Researcher: The starting design is an antibody Fv against an acyl dehydratase from Actinomycetes.

Target: MTLVVRGMDEIRALAGRDLGHSSWREVTQELIDAFADVSGDHQWIHTDPERAAEGPFGRTIAHGYLTLSWGIPLVAELLRVEGVGMALNYGVNKVRFPSPVPVGSRVRLHARVVDVVPVKGDGVQVTREFTFEVEGQEKPACVAESLTRYYP

Starting design: VH: QVQLVQSGAEVKKPGASVKVSCKASGYTGGILIINWVRQAPGQGLEWMGWIDIDKGKANYAQKVQGRVTMTADTSTSTAYMDLRSLRSDDTAVYYCARKIVDFSPGKRTVEVVWGQGTTVTVSS VL: DIVMTQTPLSLSVTPGQPASISCKSSQSLLFYDGINLLYWYLQKPGQPPQLLIYEASNRASGVPDRFSGSGSGTDFTLKISRVEAEDVGIYYCMQRYDYPFTFGQGTKVEIK

Numbering is sequential along each chain, and binder residues are marked VH or VL. How does it sit?

Modeller: Every complex here is modelled, so structures and outcomes alike are predictions rather than measurements. The Fv surrounds the target's helical Glu50 and Glu54. VH Lys55 and Lys57 form salt bridges with the first, and VL Arg96 with the second. CDR-H3 and CDR-L1 meet the following target loop at Pro56 and Phe57.

Researcher: What happens with VH G29S and VL D33F?

Modeller: The variant is a better predicted binder and becomes the running best. In CDR-L1, VL Asp33 only grazes target Phe97, whereas phenylalanine lies against Phe57, Pro98, Ser99 and Pro100, a largely nonpolar patch that plausibly suits a ring. VL Tyr32 gains a hydrogen bond to target Gln43. VH Ser29 merely brushes target Arg59, though its contribution is not isolated.

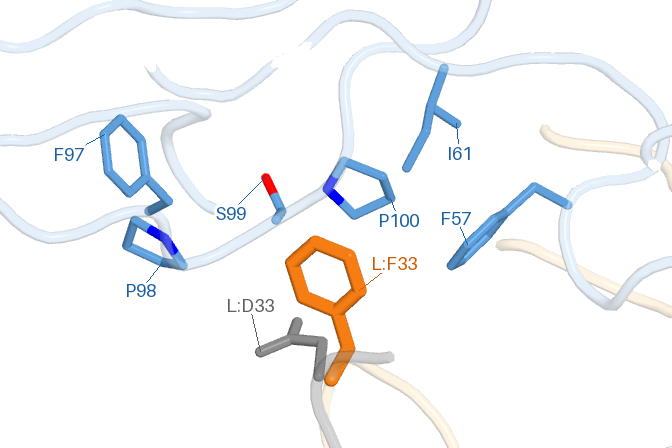
VL D33F, old side chain gray and new orange, with target Phe57, Ile61 and Phe97 to Pro100 in blue. The close-ups each come from a single predicted structure, whose polar contacts are dashed; the text counts only contacts that most of the models share.

Researcher: And VL F31W/R96S?

Modeller: Predicted affinity is lower. VL Trp31 adds target Phe57 to its contacts, but VL Ser96 in CDR-L3 gives up the Glu54 salt bridge, and VL Phe33 leaves Pro98 and Ser99. Those losses may outweigh the larger ring.

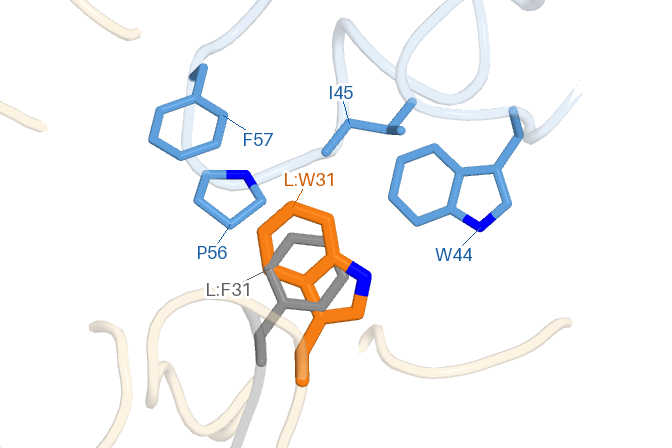
VL F31W with target Trp44, Ile45, Pro56 and Phe57.

Researcher: What about VH K99H/F103Y, in CDR-H3?

Modeller: It is superior by the score, and both substitutions carry forward. VH Tyr103 keeps the ring's contacts with target Phe57, Arg59 and Pro102 and adds a hydrogen bond to the Phe57 backbone. That may compensate for VH His99 lacking lysine's bonds to the target backbone at Glu54 and Gly55.

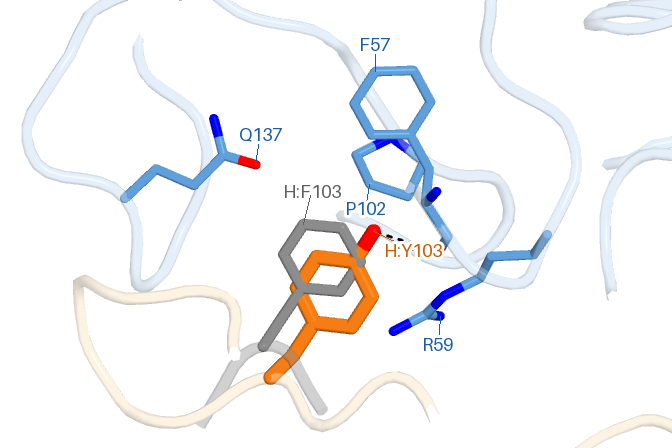
VH F103Y with target Phe57, Arg59, Pro102 and Gln137.

Researcher: VH I33K with VL L37F?

Modeller: The modelled interaction gets weaker. VH Lys33 in CDR-H1 pairs with target Glu54 and bonds to the Glu50 backbone, while VL Phe37 adds Trp44. However, VH Tyr103 loses its backbone bond and VH Arg108 leaves target Phe57, so the local gains seem to cost CDR-H3 its fit.

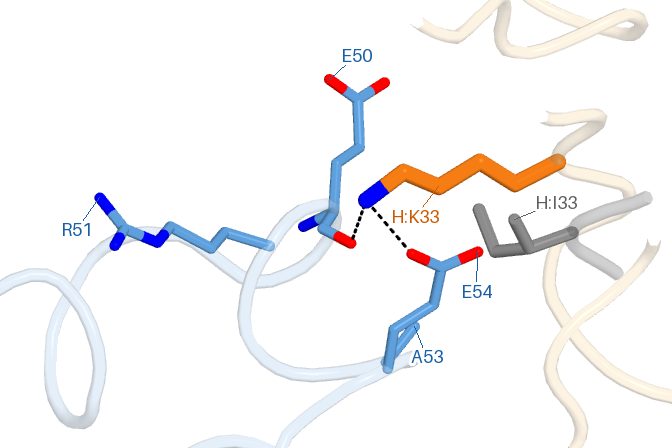
VH I33K with target Glu50, Arg51, Ala53 and Glu54.

Researcher: How does VH H99L with VL Y32L fare?

Modeller: Predicted affinity is about the same, so the running best stays. Either side chain at VH 99 only skims the target. VL Leu32 lacks tyrosine's bond to target Gln43, perhaps offset by VL Phe31 regaining Ile45.

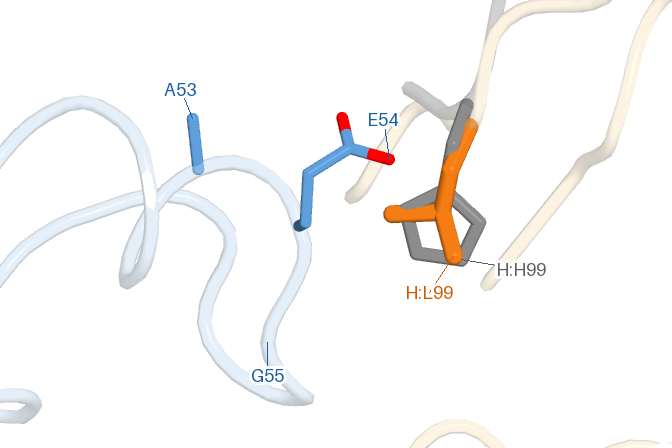
VH H99L with target Ala53, Glu54 and Gly55.

Researcher: And VH D52S with VL F101R?

Modeller: This variant is more likely to bind, by the model, and becomes the running best. In CDR-H2, serine removes a negative charge beside target Glu50 while staying in contact. In CDR-L3, arginine replaces a ring resting on target Glu54 with a salt bridge. Both suit an acidic helix, and either could be responsible, although VH Lys57 loses its Glu50 bridge.

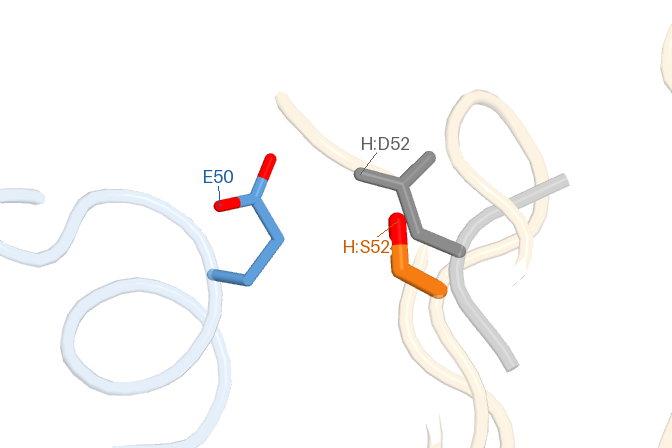
VH D52S with target Glu50.

Researcher: What about VH G106D with VL Y99K?

Modeller: It is inferior by the score. VH Asp106 makes a backbone hydrogen bond to target Glu138, which glycine hardly reaches. But VL Tyr99 in CDR-L3 lies against target Arg51 and Glu54 and bonds to the latter, whereas lysine holds no lasting contact. VH Asn35 also loses its Glu54 bond.

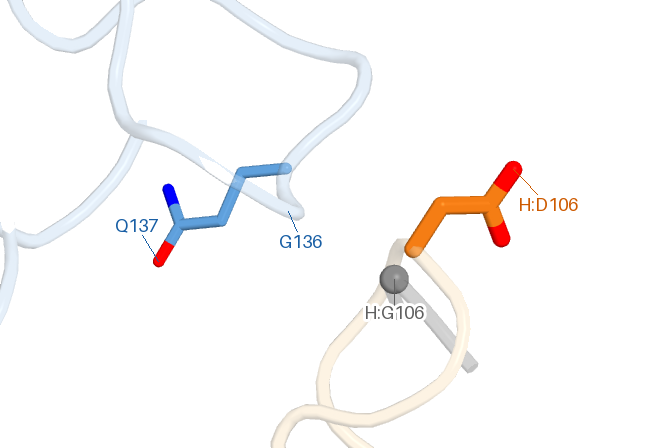
VH G106D with target Gly136 and Gln137.

Researcher: VL F31M/Y99Q?

Modeller: That is a poorer predicted binder. VL Phe31 covers target Trp44, Pro56 and Phe57, while methionine just grazes Pro56. VL Gln99 keeps a hydrogen bond to target Glu54 without tyrosine's packing, suggesting that ring surface matters at one or both positions.

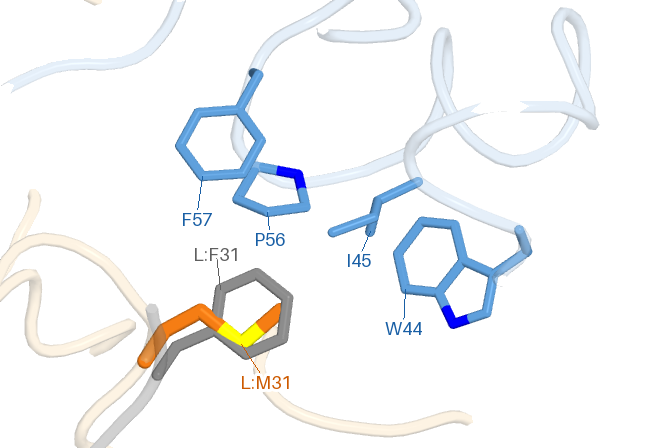
VL F31M with target Trp44, Ile45, Pro56 and Phe57.

Researcher: What does VH K55Y with VL Y99L do?

Modeller: It lowers predicted affinity. VH Tyr55 touches target Glu50 as lysine does, but VL Leu99 loses hold of Arg51 and Glu54, and VH Trp50 leaves Glu50 and Arg51. Hydrophobicity alone apparently cannot replace VL Tyr99.

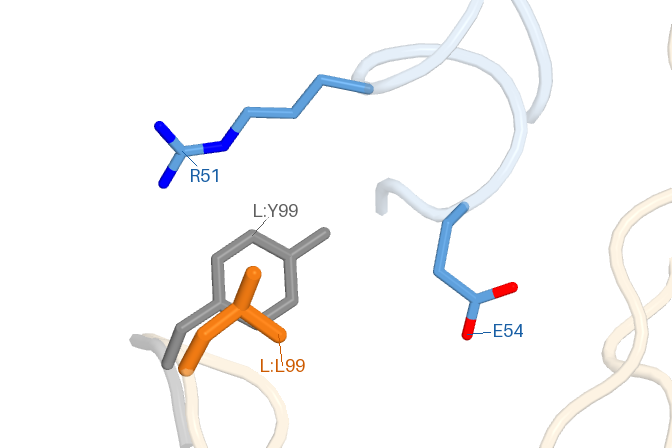
VL Y99L with target Arg51 and Glu54.

Researcher: And VH S52N with VL Y32F?

Modeller: The model makes this less likely to bind. VH Asn52 gains a hydrogen bond to target Glu50, while VL Phe32 keeps Ile45 but lacks the hydroxyl for Gln43. Other contacts shift both ways, leaving no clear explanation.

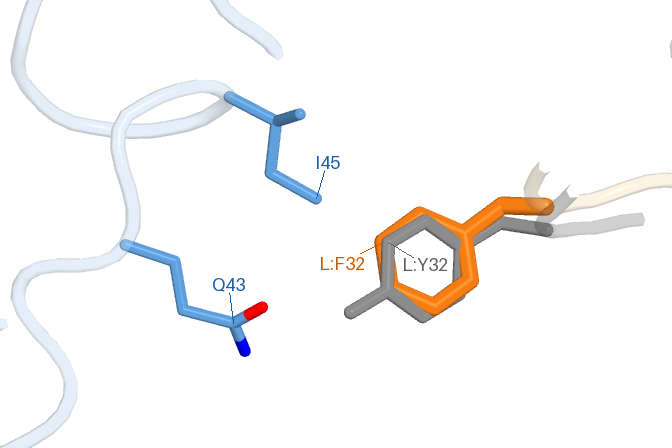
VL Y32F with target Gln43 and Ile45.

Researcher: VH I33V/V110I?

Modeller: It is about level by the score and is not kept. The shorter VH Val33 retains target Glu54 but not Glu50 or Ala53, so those contacts look dispensable. VH Ile110 in CDR-H3 adds only a faint touch on target Pro56.

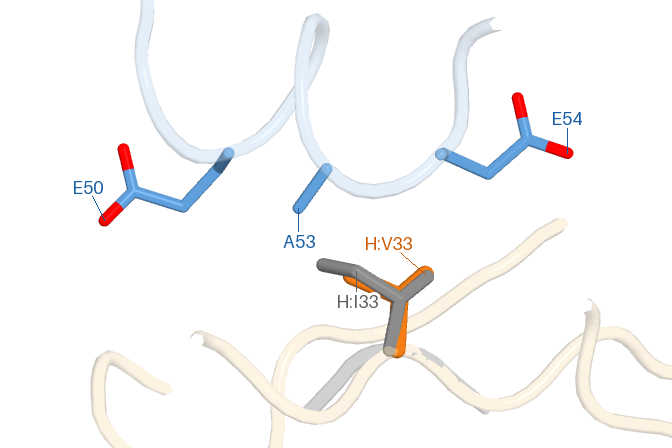
VH I33V with target Glu50, Ala53 and Glu54.

Researcher: What about VH W50A/K55Y, in CDR-H2?

Modeller: The modelled interaction gets much weaker. VH Trp50 spans target Glu50, Arg51 and Glu54, and alanine reaches none of them. VH Tyr55 still meets Glu50, so the missing indole is the likelier cause, though VH Lys57 also loses a salt bridge to target Asp48.

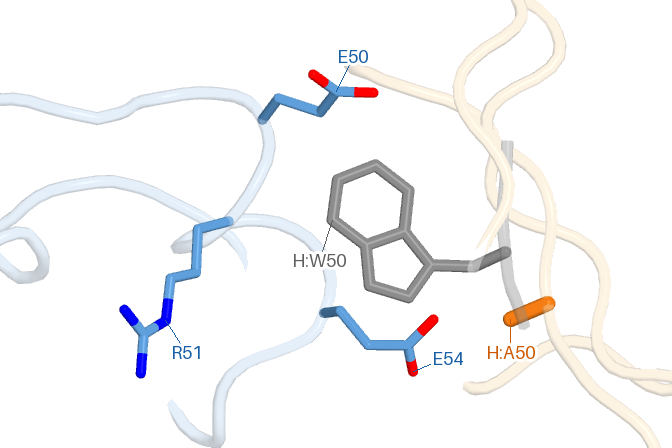
VH W50A with target Glu50, Arg51 and Glu54.

Researcher: VH V101F with VL F33V?

Modeller: Predicted affinity is far lower. VL Val33 keeps target Phe57, Ser99 and Pro100 but loses Ile61, Phe97 and Pro98. VH Phe101 in CDR-H3 adds target Pro56 to valine's Phe57 and Gly58. Reduced coverage, added bulk or both could be responsible.

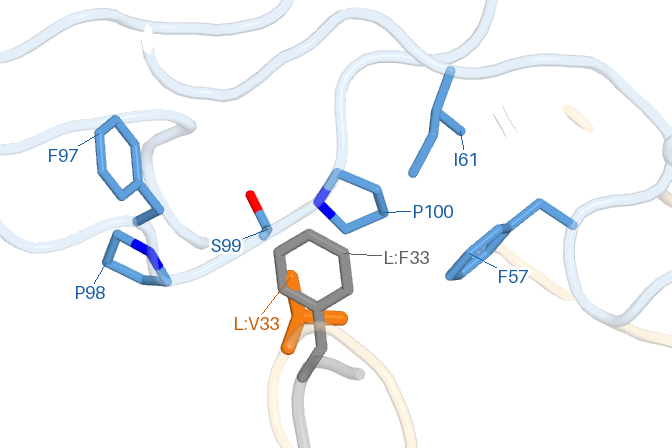
VL F33V with target Phe57, Ile61 and Phe97 to Pro100.

Researcher: And VH Y103M with VL F33D?

Modeller: It is a far poorer predicted binder. VH Met103 still touches target Phe57 but loses the backbone bond, Arg59 and Pro102. VL Asp33 all but abandons the nonpolar patch. Removing two rings around target Phe57 probably explains the large drop.

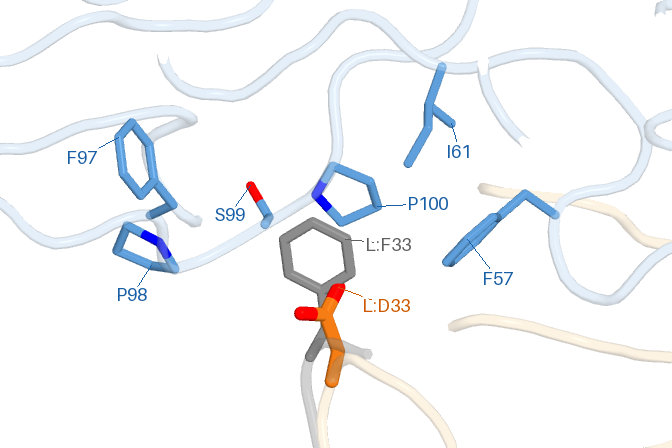
VL F33D with target Phe57, Ile61 and Phe97 to Pro100.

Researcher: How does VH I33Y/V101M fare?

Modeller: It is far inferior by the score. VH Tyr33 keeps isoleucine's contacts and bonds to the target's Glu50 backbone, but VH Ile31 and Asn35 lose contacts on that helix, possibly through crowding. VH Met101 trades target Phe57 and Gly58 for Pro56.

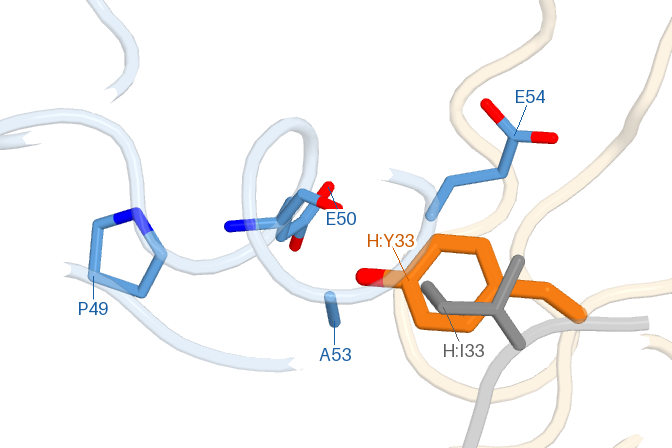
VH I33Y with target Pro49, Glu50, Ala53 and Glu54.

Researcher: VH I33A with VL Y32K?

Modeller: The modelled interaction is essentially unchanged, and the running best stays. VH Ala33 retains only target Glu54, and VL Lys32 keeps Ile45 without the Gln43 bond. A new hydrogen bond from VH Ser52 to target Glu50 may compensate.

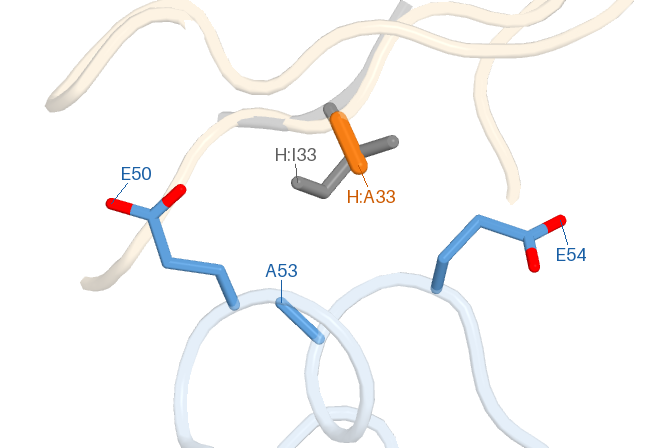
VH I33A with target Glu50, Ala53 and Glu54.

Researcher: Which design is best overall?

Modeller: The one carrying VH G29S/D52S/K99H/F103Y and VL D33F/F101R. It is a far better predicted binder than the start, with a confidently modelled interface.

Its sequence: VH: QVQLVQSGAEVKKPGASVKVSCKASGYTSGILIINWVRQAPGQGLEWMGWISIDKGKANYAQKVQGRVTMTADTSTSTAYMDLRSLRSDDTAVYYCARHIVDYSPGKRTVEVVWGQGTTVTVSS VL: DIVMTQTPLSLSVTPGQPASISCKSSQSLLFYFGINLLYWYLQKPGQPPQLLIYEASNRASGVPDRFSGSGSGTDFTLKISRVEAEDVGIYYCMQRYDYPRTFGQGTKVEIK

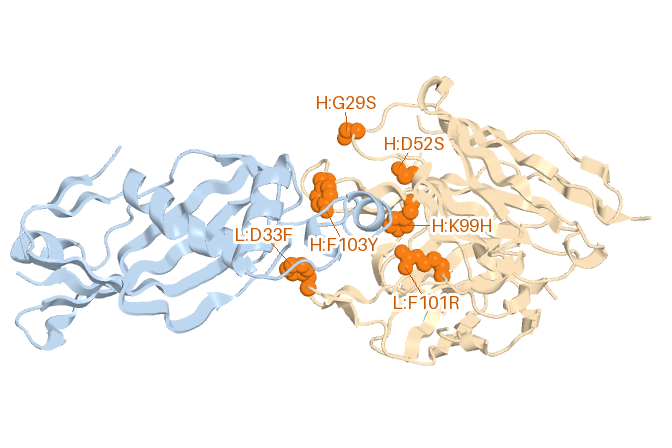
The whole final complex, target pale blue and binder pale orange, with side chains that differ from the start as orange spheres.

Researcher: What does this target want from a binder?

Modeller: Substitutions come in pairs, so individual roles are inferred. Around the target's Phe57 loop and neighbouring nonpolar surface, the predictions favor aromatic rings at VL Phe31, VL Phe33 and VH Tyr103, the last also bonding to backbone, alongside a compact VH Val101.

At the acidic helix, they favor VL Arg96 and Arg101 pairing with target Glu54, a small neutral VH Ser52 beside target Glu50, and broad packing from VH Trp50 and VL Tyr99. VH 33 tolerates smaller side chains, and VH 99 and VL 32 allow some variation.

They argue against shrinking the principal rings, placing an acid beside target Glu50 or the nonpolar patch, and enlarging VH 33 or VH 101. A new hydrogen bond or salt bridge is not enough reason to keep a substitution that disturbs the surrounding packing.